Redesigning a minibinder for EngB

The starting design is a helical minibinder of 79 residues that rests its second and third helices against the probable GTP-binding protein EngB from Hydrogenophaga. All structures and binding outcomes here are computed, not measured.

Target: MTHDPTADPGQDPRLAHGWLHTARFLTTAPQLEHLPALEVPEIAFVGRSNAGKSTAINTLTQQKRLAFASKTPGRTQAINLFSLGKQGVTDAVLADLPGYGYAAVPREAKLRWQRVMANYLLTRPNLAAVVLLVDPRLGLTELDETLLEAIRPRVEQGLKFLLLLTKADKLTRTEANKALAIAKLQSAGGEARLFSALKKQGLDEVATLLWRWSHEPDADGGDEKGKGLDPGEPEPDALD

Starting design: SDDEEDLKEIKKQVKIVLKLFRKLKRILKNGEDGRKALMELIRAKVKILKNATDKQFPVLLRIFTKILKEALRLLKESQ

Structure prediction before any mutation:
């Protein structure tokens, strides 16, 4: 057993960053049936094509060209997998799902994405966490809300969820605080974080979450009773 | 008088959310799947918060967060 479950990168995020830096291309699955059967935790990154998903992956892994944005949303169903782990020992994977839905995308392409995403998110056995990327200036789309509804049963069985508010550098402090407070409600018991690849905002917090989710023991039912109500962020000023 | 108008609007919006919360409770009491009703409740809270004044926002957020925590507790118990 090479893992130390007592290590807590929340105290020193450098462990989580080093782990993410090990990311390497593993495979491309052109269709869901081509996904390899894996036993390690899988972290899925999902979101609209322009939400900054590829940039977020590259920033978190400290690799400029690891992930690429699809230029033709809805035309590819390919899921790119990246292995994580030191010295060739894979202990987790990142799944980069194809981006979905511009307003100009044909209805058929939107429906295909909904079906592919629902099938992946509901049926992938080793899926341990979902990171939904949203530009807070645009808010959640109907597809984002459909995803949140679809994953609800798995979240209740232990699937971890992060609503990642990208491009936070474009918000004022007040706008960012309001967007984060709303996102915490929208995550419905999951996590929400502000993030900016440009300003390197939120990297430590997100990296630490991903590390914990990939290395913490699976409690029966997926809940961690010992964590309690750990306040990762101060609440907005909600004074009476 | 702006404070009185904010308080009246807060009470009105809390009433809407409580109606949806009672709907969720009825669905769960009947042994039915409450996940759609939970999402409706969250959607309503978000819509209200996006339209809230700066004075209303923190009060509504506090109340809506408490209602959400209870809704999640009830949903988990129903399983």
């Amino acid at each position: 057993m090479t893992h130390d479950p007592t290590a807590d990168p929340g105290q020193d995020p450098r462990l989580a960053h080093g782990w993410l830096h090990t990311a390497r291309f593993l495979t491309t699955a052109p269709q869901l049936e081509h996904l390899p059967a894996l036993e390690v935790p899988e972290i899925a990154f999902v979101g609209r094509s322009n939400a900054g998903k590829s940039t977020a992956i590259n920033t978190l892994t400290q690799q400029k060209r690891l992930a690429f944005a699809s230029k033709t949303p809805g035309r590819t169903q390919a899921i790119n997998l990246f292995s994580l782990g030191k010295q060739g020992v894979t202990d987790a994977v990142l799944a980069d799902l194809p981006g979905y839905g511009y307003a100009a995308v044909p209805r058929e392409a939107k429906l295909r994405w909904q079906r592919v995403m629902a099938n992946y998110l509901l049926t992938r056995p080793n899926l341990a966490a979902v990171v939904l990327l949203v530009d807070p200036r645009l808010g959640l789309t109907e597809l984002d809300e459909t995803l949140l509804e679809a994953i609800r049963p798995r979240v209740e069985q232990g699937l971890k969820f992060l609503l990642l508010l990208t491009k936070a550098d474009k918000l004022t402090r007040t706008e960012a605080n309001k967007a984060l407070a709303i996102a915490k409600l929208q995550s419905a018991g999951g996590e929400a974080r502000l993030f900016s690849a440009l300003k390197k905002q939120g990297l430590d917090e997100v990296a630490t979450l991903l590390w914990r989710w990939s290395h913490e023991p699976d409690a029966d039912g997926g809940d961690e009773k010992g964590k309690g109500l750990d306040p990762g962020e101060p609440e907005p000023d909600a004074l009476d | 008088s702006d404070d009185e108008e904010d308080l009246k609007e807060i009470k009105k919006q809390v009433k809407i959310v409580l109606k949806l919360f009672r709907k969720l409770k009825r669905i769960l009491k009947n042994g039915e799947d409450g996940r759609k009703a939970l999402m409706e409740l969250i959607r309503a809270k978000v819509k209200i918060l996006k339209n809230a004044t700066d004075k209303q926002f923190p009060v509504l957020l506090r109340i809506f967060t408490k209602i959400l925590k209870e809704a999640l507790r009830l949903l988990k118990e129903s399983q």

Binder residues I42, V46, L49, F57, L61, L68 and L72 cover a largely nonpolar target patch formed by A181, I182, L185, Q186 and A188, while M39 lies against target L148 and E149. Binder R35, R43 and D54 form salt bridges with target E156, E145 and K178, respectively, and L75 and Q79 also reach E156. Each round changes the reference, meaning the best binder so far, and is judged against it.

1. Do Q to I at position 56 and R to K at position 62 improve predicted binding? No, they probably weaken it, so the reference stays. Neither helix 3 position has a steady target contact before or after, leaving the possible loss unexplained.

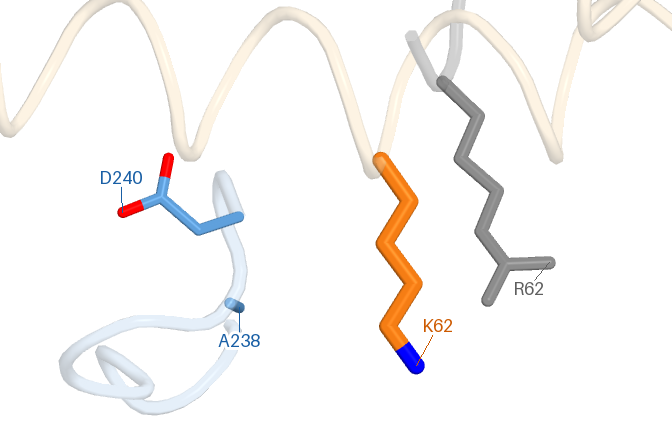
R to K at position 62, with the old side chain gray, the new one orange, and target A238 and D240 blue. In every panel, a dashed line is a polar contact in that particular model; a bond that most other predictions lack is treated as absent in the text.

2. Which way does predicted affinity move with L to P at position 61 and F to L at position 64? Sharply downward, and both are dropped. L61 rests on target A181 and L185, and F64 grazes L185, but the variant cannot be placed reliably. Proline lacks the backbone hydrogen-bond donor that a helix needs, so damage to helix 3 is a plausible cause.

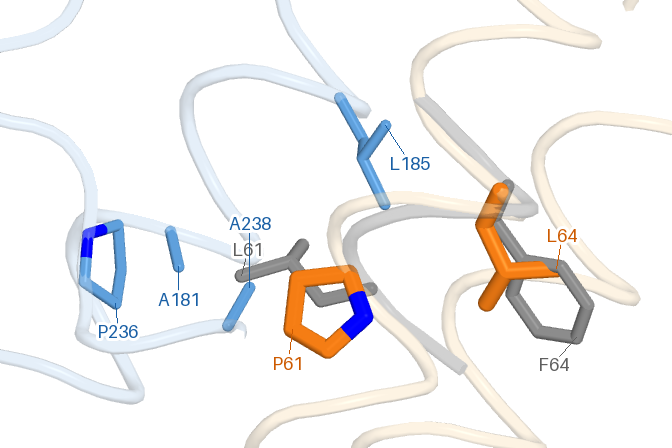
L to P at position 61 and F to L at position 64, overlaid on the earlier pose, with target A181, L185, P236 and A238.

3. Are L to I at position 75 and Q to M at position 79 predicted to be beneficial, detrimental or neutral? Beneficial, and both enter the reference. I75 keeps the contact with target E156, while M79, in the terminal loop, loses a hydrogen bond to E156 but lies against both it and target P153. The pose shifts, bringing binder L38 onto target R152 and loosening R43's packing against target E145. Added nonpolar contact may help, though neither change can be credited alone.

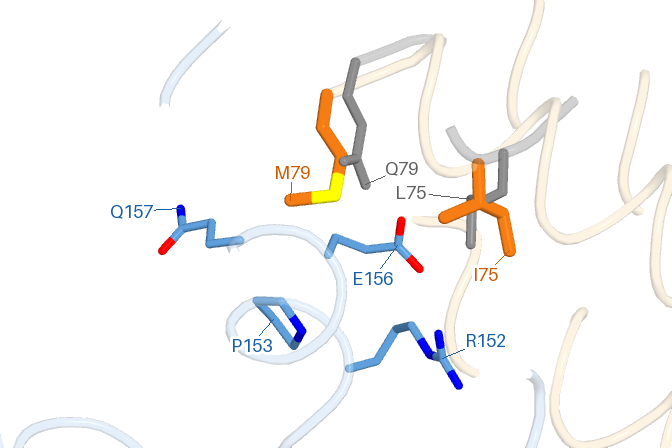
L to I at position 75 and Q to M at position 79, with target R152, P153, E156 and Q157.

4. Is the binder expected to stick better with L to F at position 49 and F to Y at position 57? No, predicted binding is far worse, and the reference stands. L49 in helix 2 and F57 in helix 3 both meet target I182, with F57 also covering K178 and A181. The variant has no dependable placement, suggesting that this shared patch may not accommodate an extra ring, an added hydroxyl, or the two together.

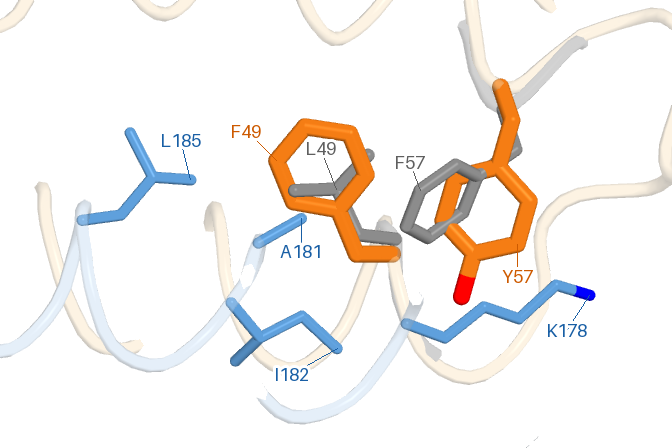
L to F at position 49 and F to Y at position 57, overlaid on the earlier pose, with target K178, A181, I182 and L185.

5. Where does modelled affinity go with R to L at position 35 and F to I at position 64? Essentially nowhere, so neither is kept. R35 in helix 2 lies along target E149, R152 and P153, whereas L35 only brushes E156 in a different pose. I64 loses the faint contact with target L185. Arginine's contacts appear dispensable, at least when the binder can settle differently.

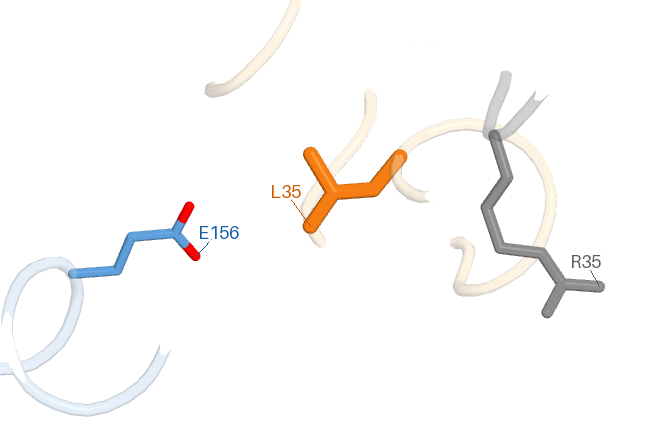
R to L at position 35, with target E156 and the old binder overlaid on the new pose.

6. Would you expect M to N at position 39 and L to F at position 72 to help, harm or do neither? They harm predicted binding greatly and are discarded. M39 in helix 2 covers target L148 and E149, and L72 in helix 3 meets the target loop at A188. The variant's placement is uncertain. Short, polar asparagine may cover L148 poorly, or phenylalanine may crowd the loop.

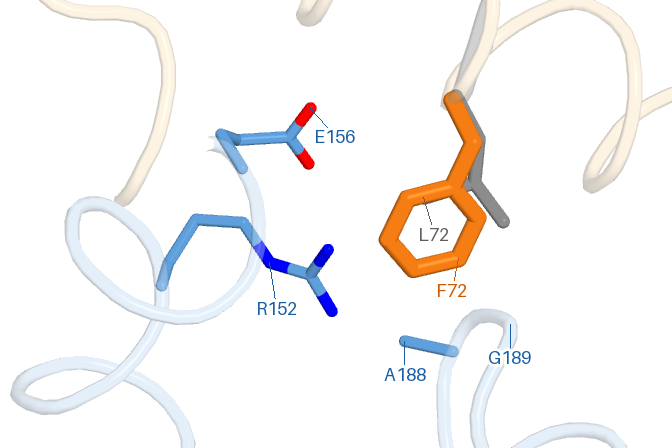
L to F at position 72, overlaid on the earlier pose, with target R152, E156, A188 and G189.

7. Do R to H at position 35 and I to L at position 75 strengthen computed binding? Yes, and both pass into the reference. H35 retains contact with target R152 and P153 and trades E149 for E156, to which it hydrogen-bonds. L75 meets E156 as isoleucine does, while binder L38 leaves R152. A compact polar ring plausibly suits this charged surface, but its effect is not separated from leucine's return.

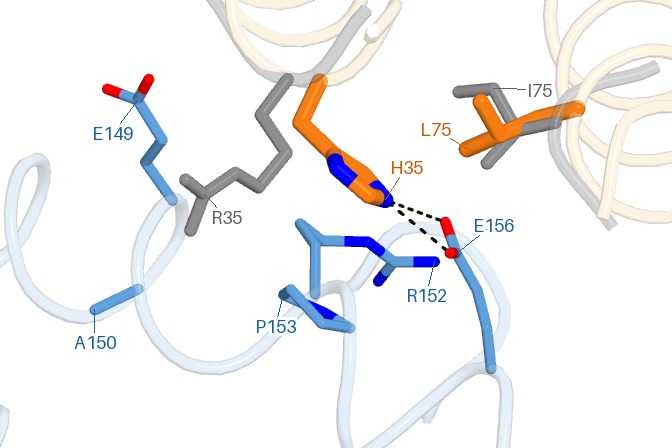
R to H at position 35 and I to L at position 75, with target E149, A150, R152, P153 and E156.

8. In which direction do H to V at position 35 and F to W at position 64 take predicted affinity? Far downward, so the reference holds. V35 touches target E149 and R152 but loses P153 and E156, including the hydrogen bond. W64 sits more fully against target L185, and binder M79 gains target P153, so new contacts do not guarantee improvement. Valine's weak preference for helices or tryptophan's bulk could be responsible.

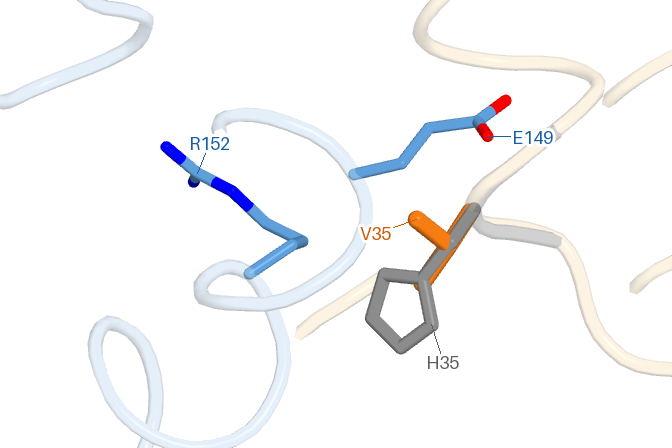
H to V at position 35, with target E149 and R152 and the old binder overlaid on the new pose.

9. Is the predicted effect of K to M at position 45 and M to Q at position 79 beneficial, detrimental or neutral? Beneficial, and this variant becomes the reference. Position 45 in helix 2 has no steady target contact with either side chain, and Q79 rests against target E156 as M79 does. Binder L38 regains target R152, which hints at an indirect effect, but contacts at the changed positions do not explain the gain.

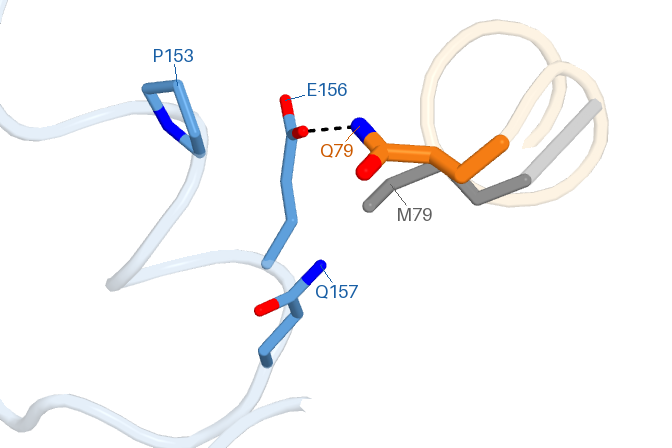
M to Q at position 79, with target P153, E156 and Q157.

10. Does modelled binding tighten with K to E at position 36 and T to S at position 65? No, it stays roughly level, and neither is adopted. K36 in helix 2 skims target E149, and E36 puts a like charge near it. Position 65 in helix 3 only grazes target L185 either way. Any repulsion seems to cost little, perhaps because water screens it at the interface's edge.

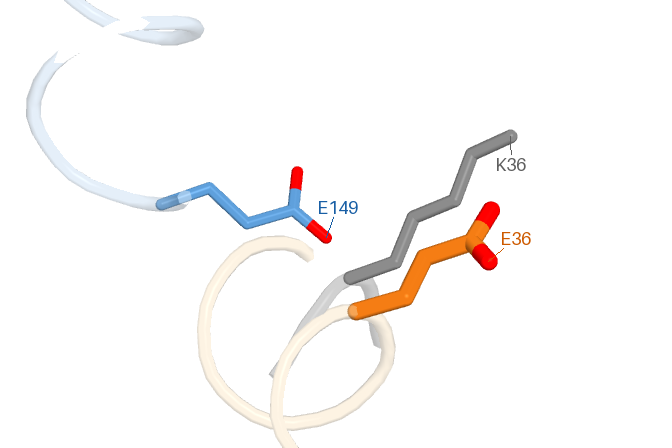
K to E at position 36, with target E149.

11. Which way does computed affinity move with H to R at position 35 and L to M at position 68? It hardly moves, and the reference remains. R35 keeps target R152 and P153 but loses E156, as does binder L75 in the shifted pose. In helix 3, M68 covers target L185 just as leucine does. Flexible, nonpolar methionine seems an adequate substitute, and histidine's hydrogen bond looks inessential.

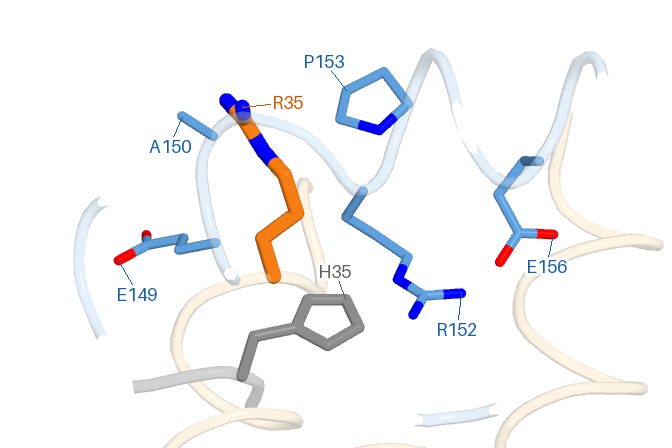
H to R at position 35, with target E149, A150, R152, P153 and E156.

12. Are H to I at position 35 and V to L at position 46 helpful, harmful or neutral in the prediction? Very harmful, so both are set aside. I35 retains only target R152, while L46 in helix 2 keeps target Q186 but trades I182 for L185. As the pose shifts, binder M39 leaves target L148, I42 leaves target Q186, and R43 loses its salt bridge to target E145. The longer leucine may displace helix 2, or isoleucine may fit poorly.

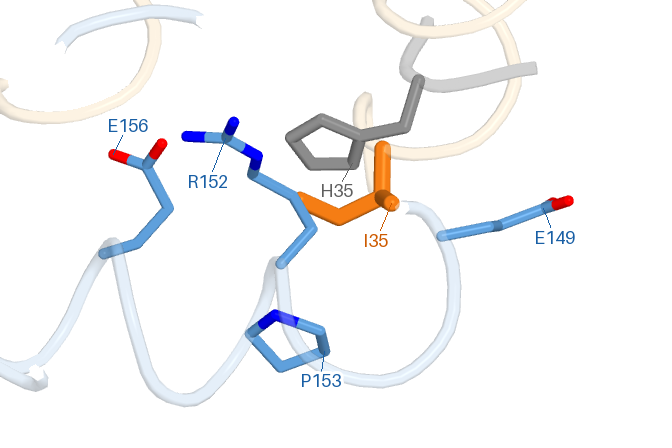
H to I at position 35, with target E149, R152, P153 and E156.

13. Should we expect better binding from D to S at position 2 and H to R at position 35? No, the prediction is about the same, and the reference is retained. Position 2 in helix 1 makes no lasting target contact in either form. The pose shifts and R35 again holds target R152 and P153 without E156, suggesting that arginine can stand in for histidine.

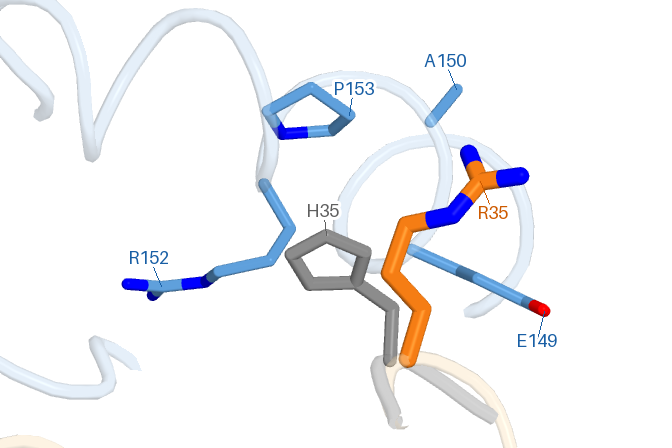
H to R at position 35, with target E149, A150, R152 and P153 and the old binder overlaid on the new pose.

14. Where do H to R at position 35 and D to Q at position 54 send predicted affinity? It stays about where it is, and neither is carried forward. R35 again keeps target R152 and P153 but loses E156, while binder L75 gains R152. Loop residue D54 only brushes target K178 in the reference, and Q54 has no steady contact, so there is probably little to lose by removing that charge.

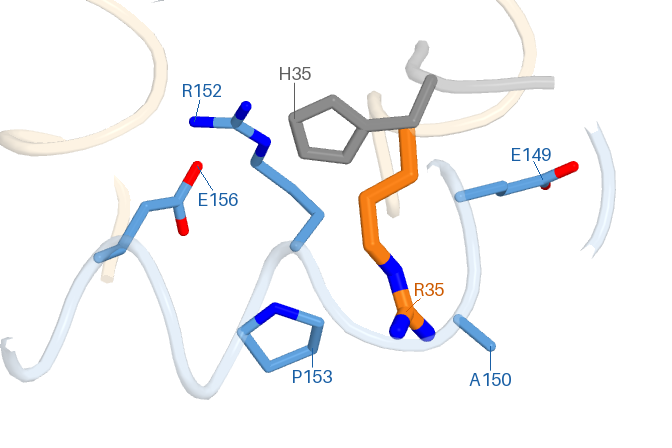
H to R at position 35, with target E149, A150, R152, P153 and E156.

15. Would you call M to V at position 39 and F to E at position 57 beneficial, detrimental or neutral for modelled binding? Strongly detrimental, and the reference stays. V39 keeps target E149 but no longer reaches L148. E57 keeps target K178 but loses A181 and I182, and binder I42 leaves target Q186. Both changes uncover nonpolar target surface, which an opposite charge beside K178 apparently cannot offset.

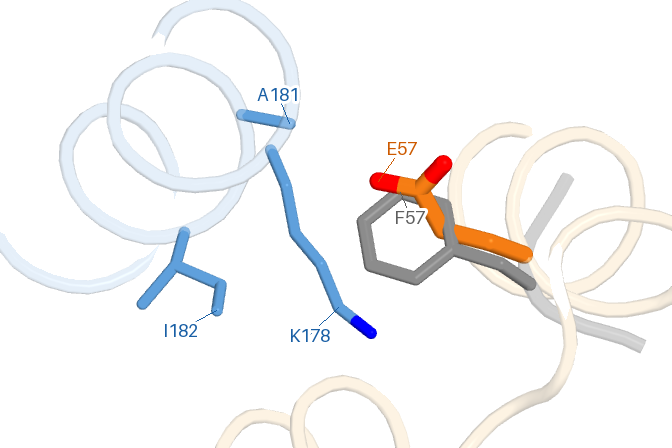
F to E at position 57, with target K178, A181 and I182.

16. Do L to G at position 49 and L to V at position 72 improve predicted binding? No, they worsen it, and neither is kept. G49 exchanges leucine's contact with target I182 for a backbone hydrogen bond to K178, while V72 still meets target A188. The pose shifts, and binder L38 leaves target R152. Smaller side chains that are less suited to helices may weaken both the packing and the fold.

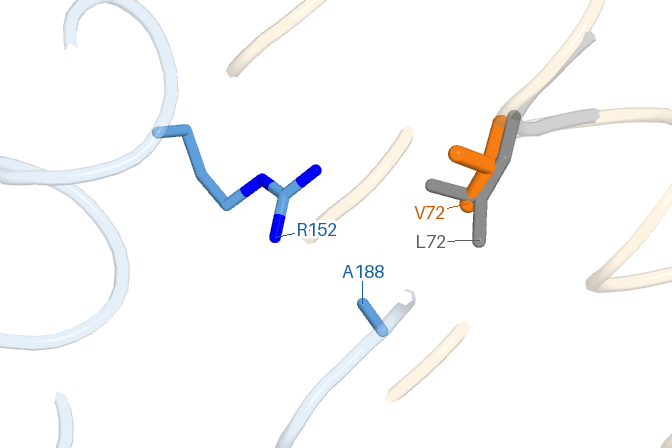
L to V at position 72, with target R152 and A188 and the old binder overlaid on the new pose.

The best design is the reference from round 9, which has a confidently modelled interface and is predicted to bind far better than the start. Positions 75 and 79 are back to their original residues, leaving only R to H at position 35 and K to M at position 45. Neither is tested alone.

Final design: SDDEEDLKEIKKQVKIVLKLFRKLKRILKNGEDGHKALMELIRAMVKILKNATDKQFPVLLRIFTKILKEALRLLKESQ

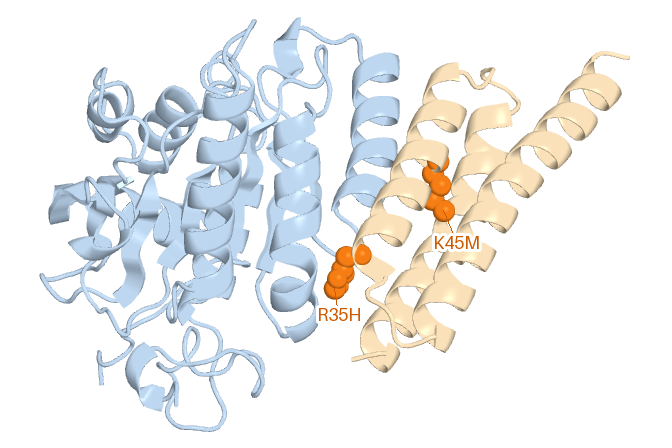
The final complex, with the target pale blue, the binder pale orange, and the changed side chains H35 and M45 as orange spheres.

Against this target, the predictions favor a closely fitted nonpolar face on helices 2 and 3. Binder M39 supplies the reach to cover target L148, and the aliphatic I42, V46 and L49 line target I182 and Q186. F57 lays a nonpolar ring across target K178, A181 and I182. Leucines at 61, 68 and 72 cover target A181, L185 and A188, with methionine apparently tolerated at 68.

At the charged edge, the predictions favor histidine or arginine at binder position 35, lying against target R152 and P153. In the best design, binder L38 also meets R152, R43 pairs with target E145, and L75 and Q79 rest on target E156. The charges at binder positions 36 and 54 seem less important.

The predictions argue against proline at 61, short or polar side chains at 39, added polarity at 57, glycine at 49, and valine or isoleucine at 35. They also disfavor extra bulk at 46, 49, 64 and 72. Each of these warnings comes from a pair of changes, so it marks a suspect rather than an established cause.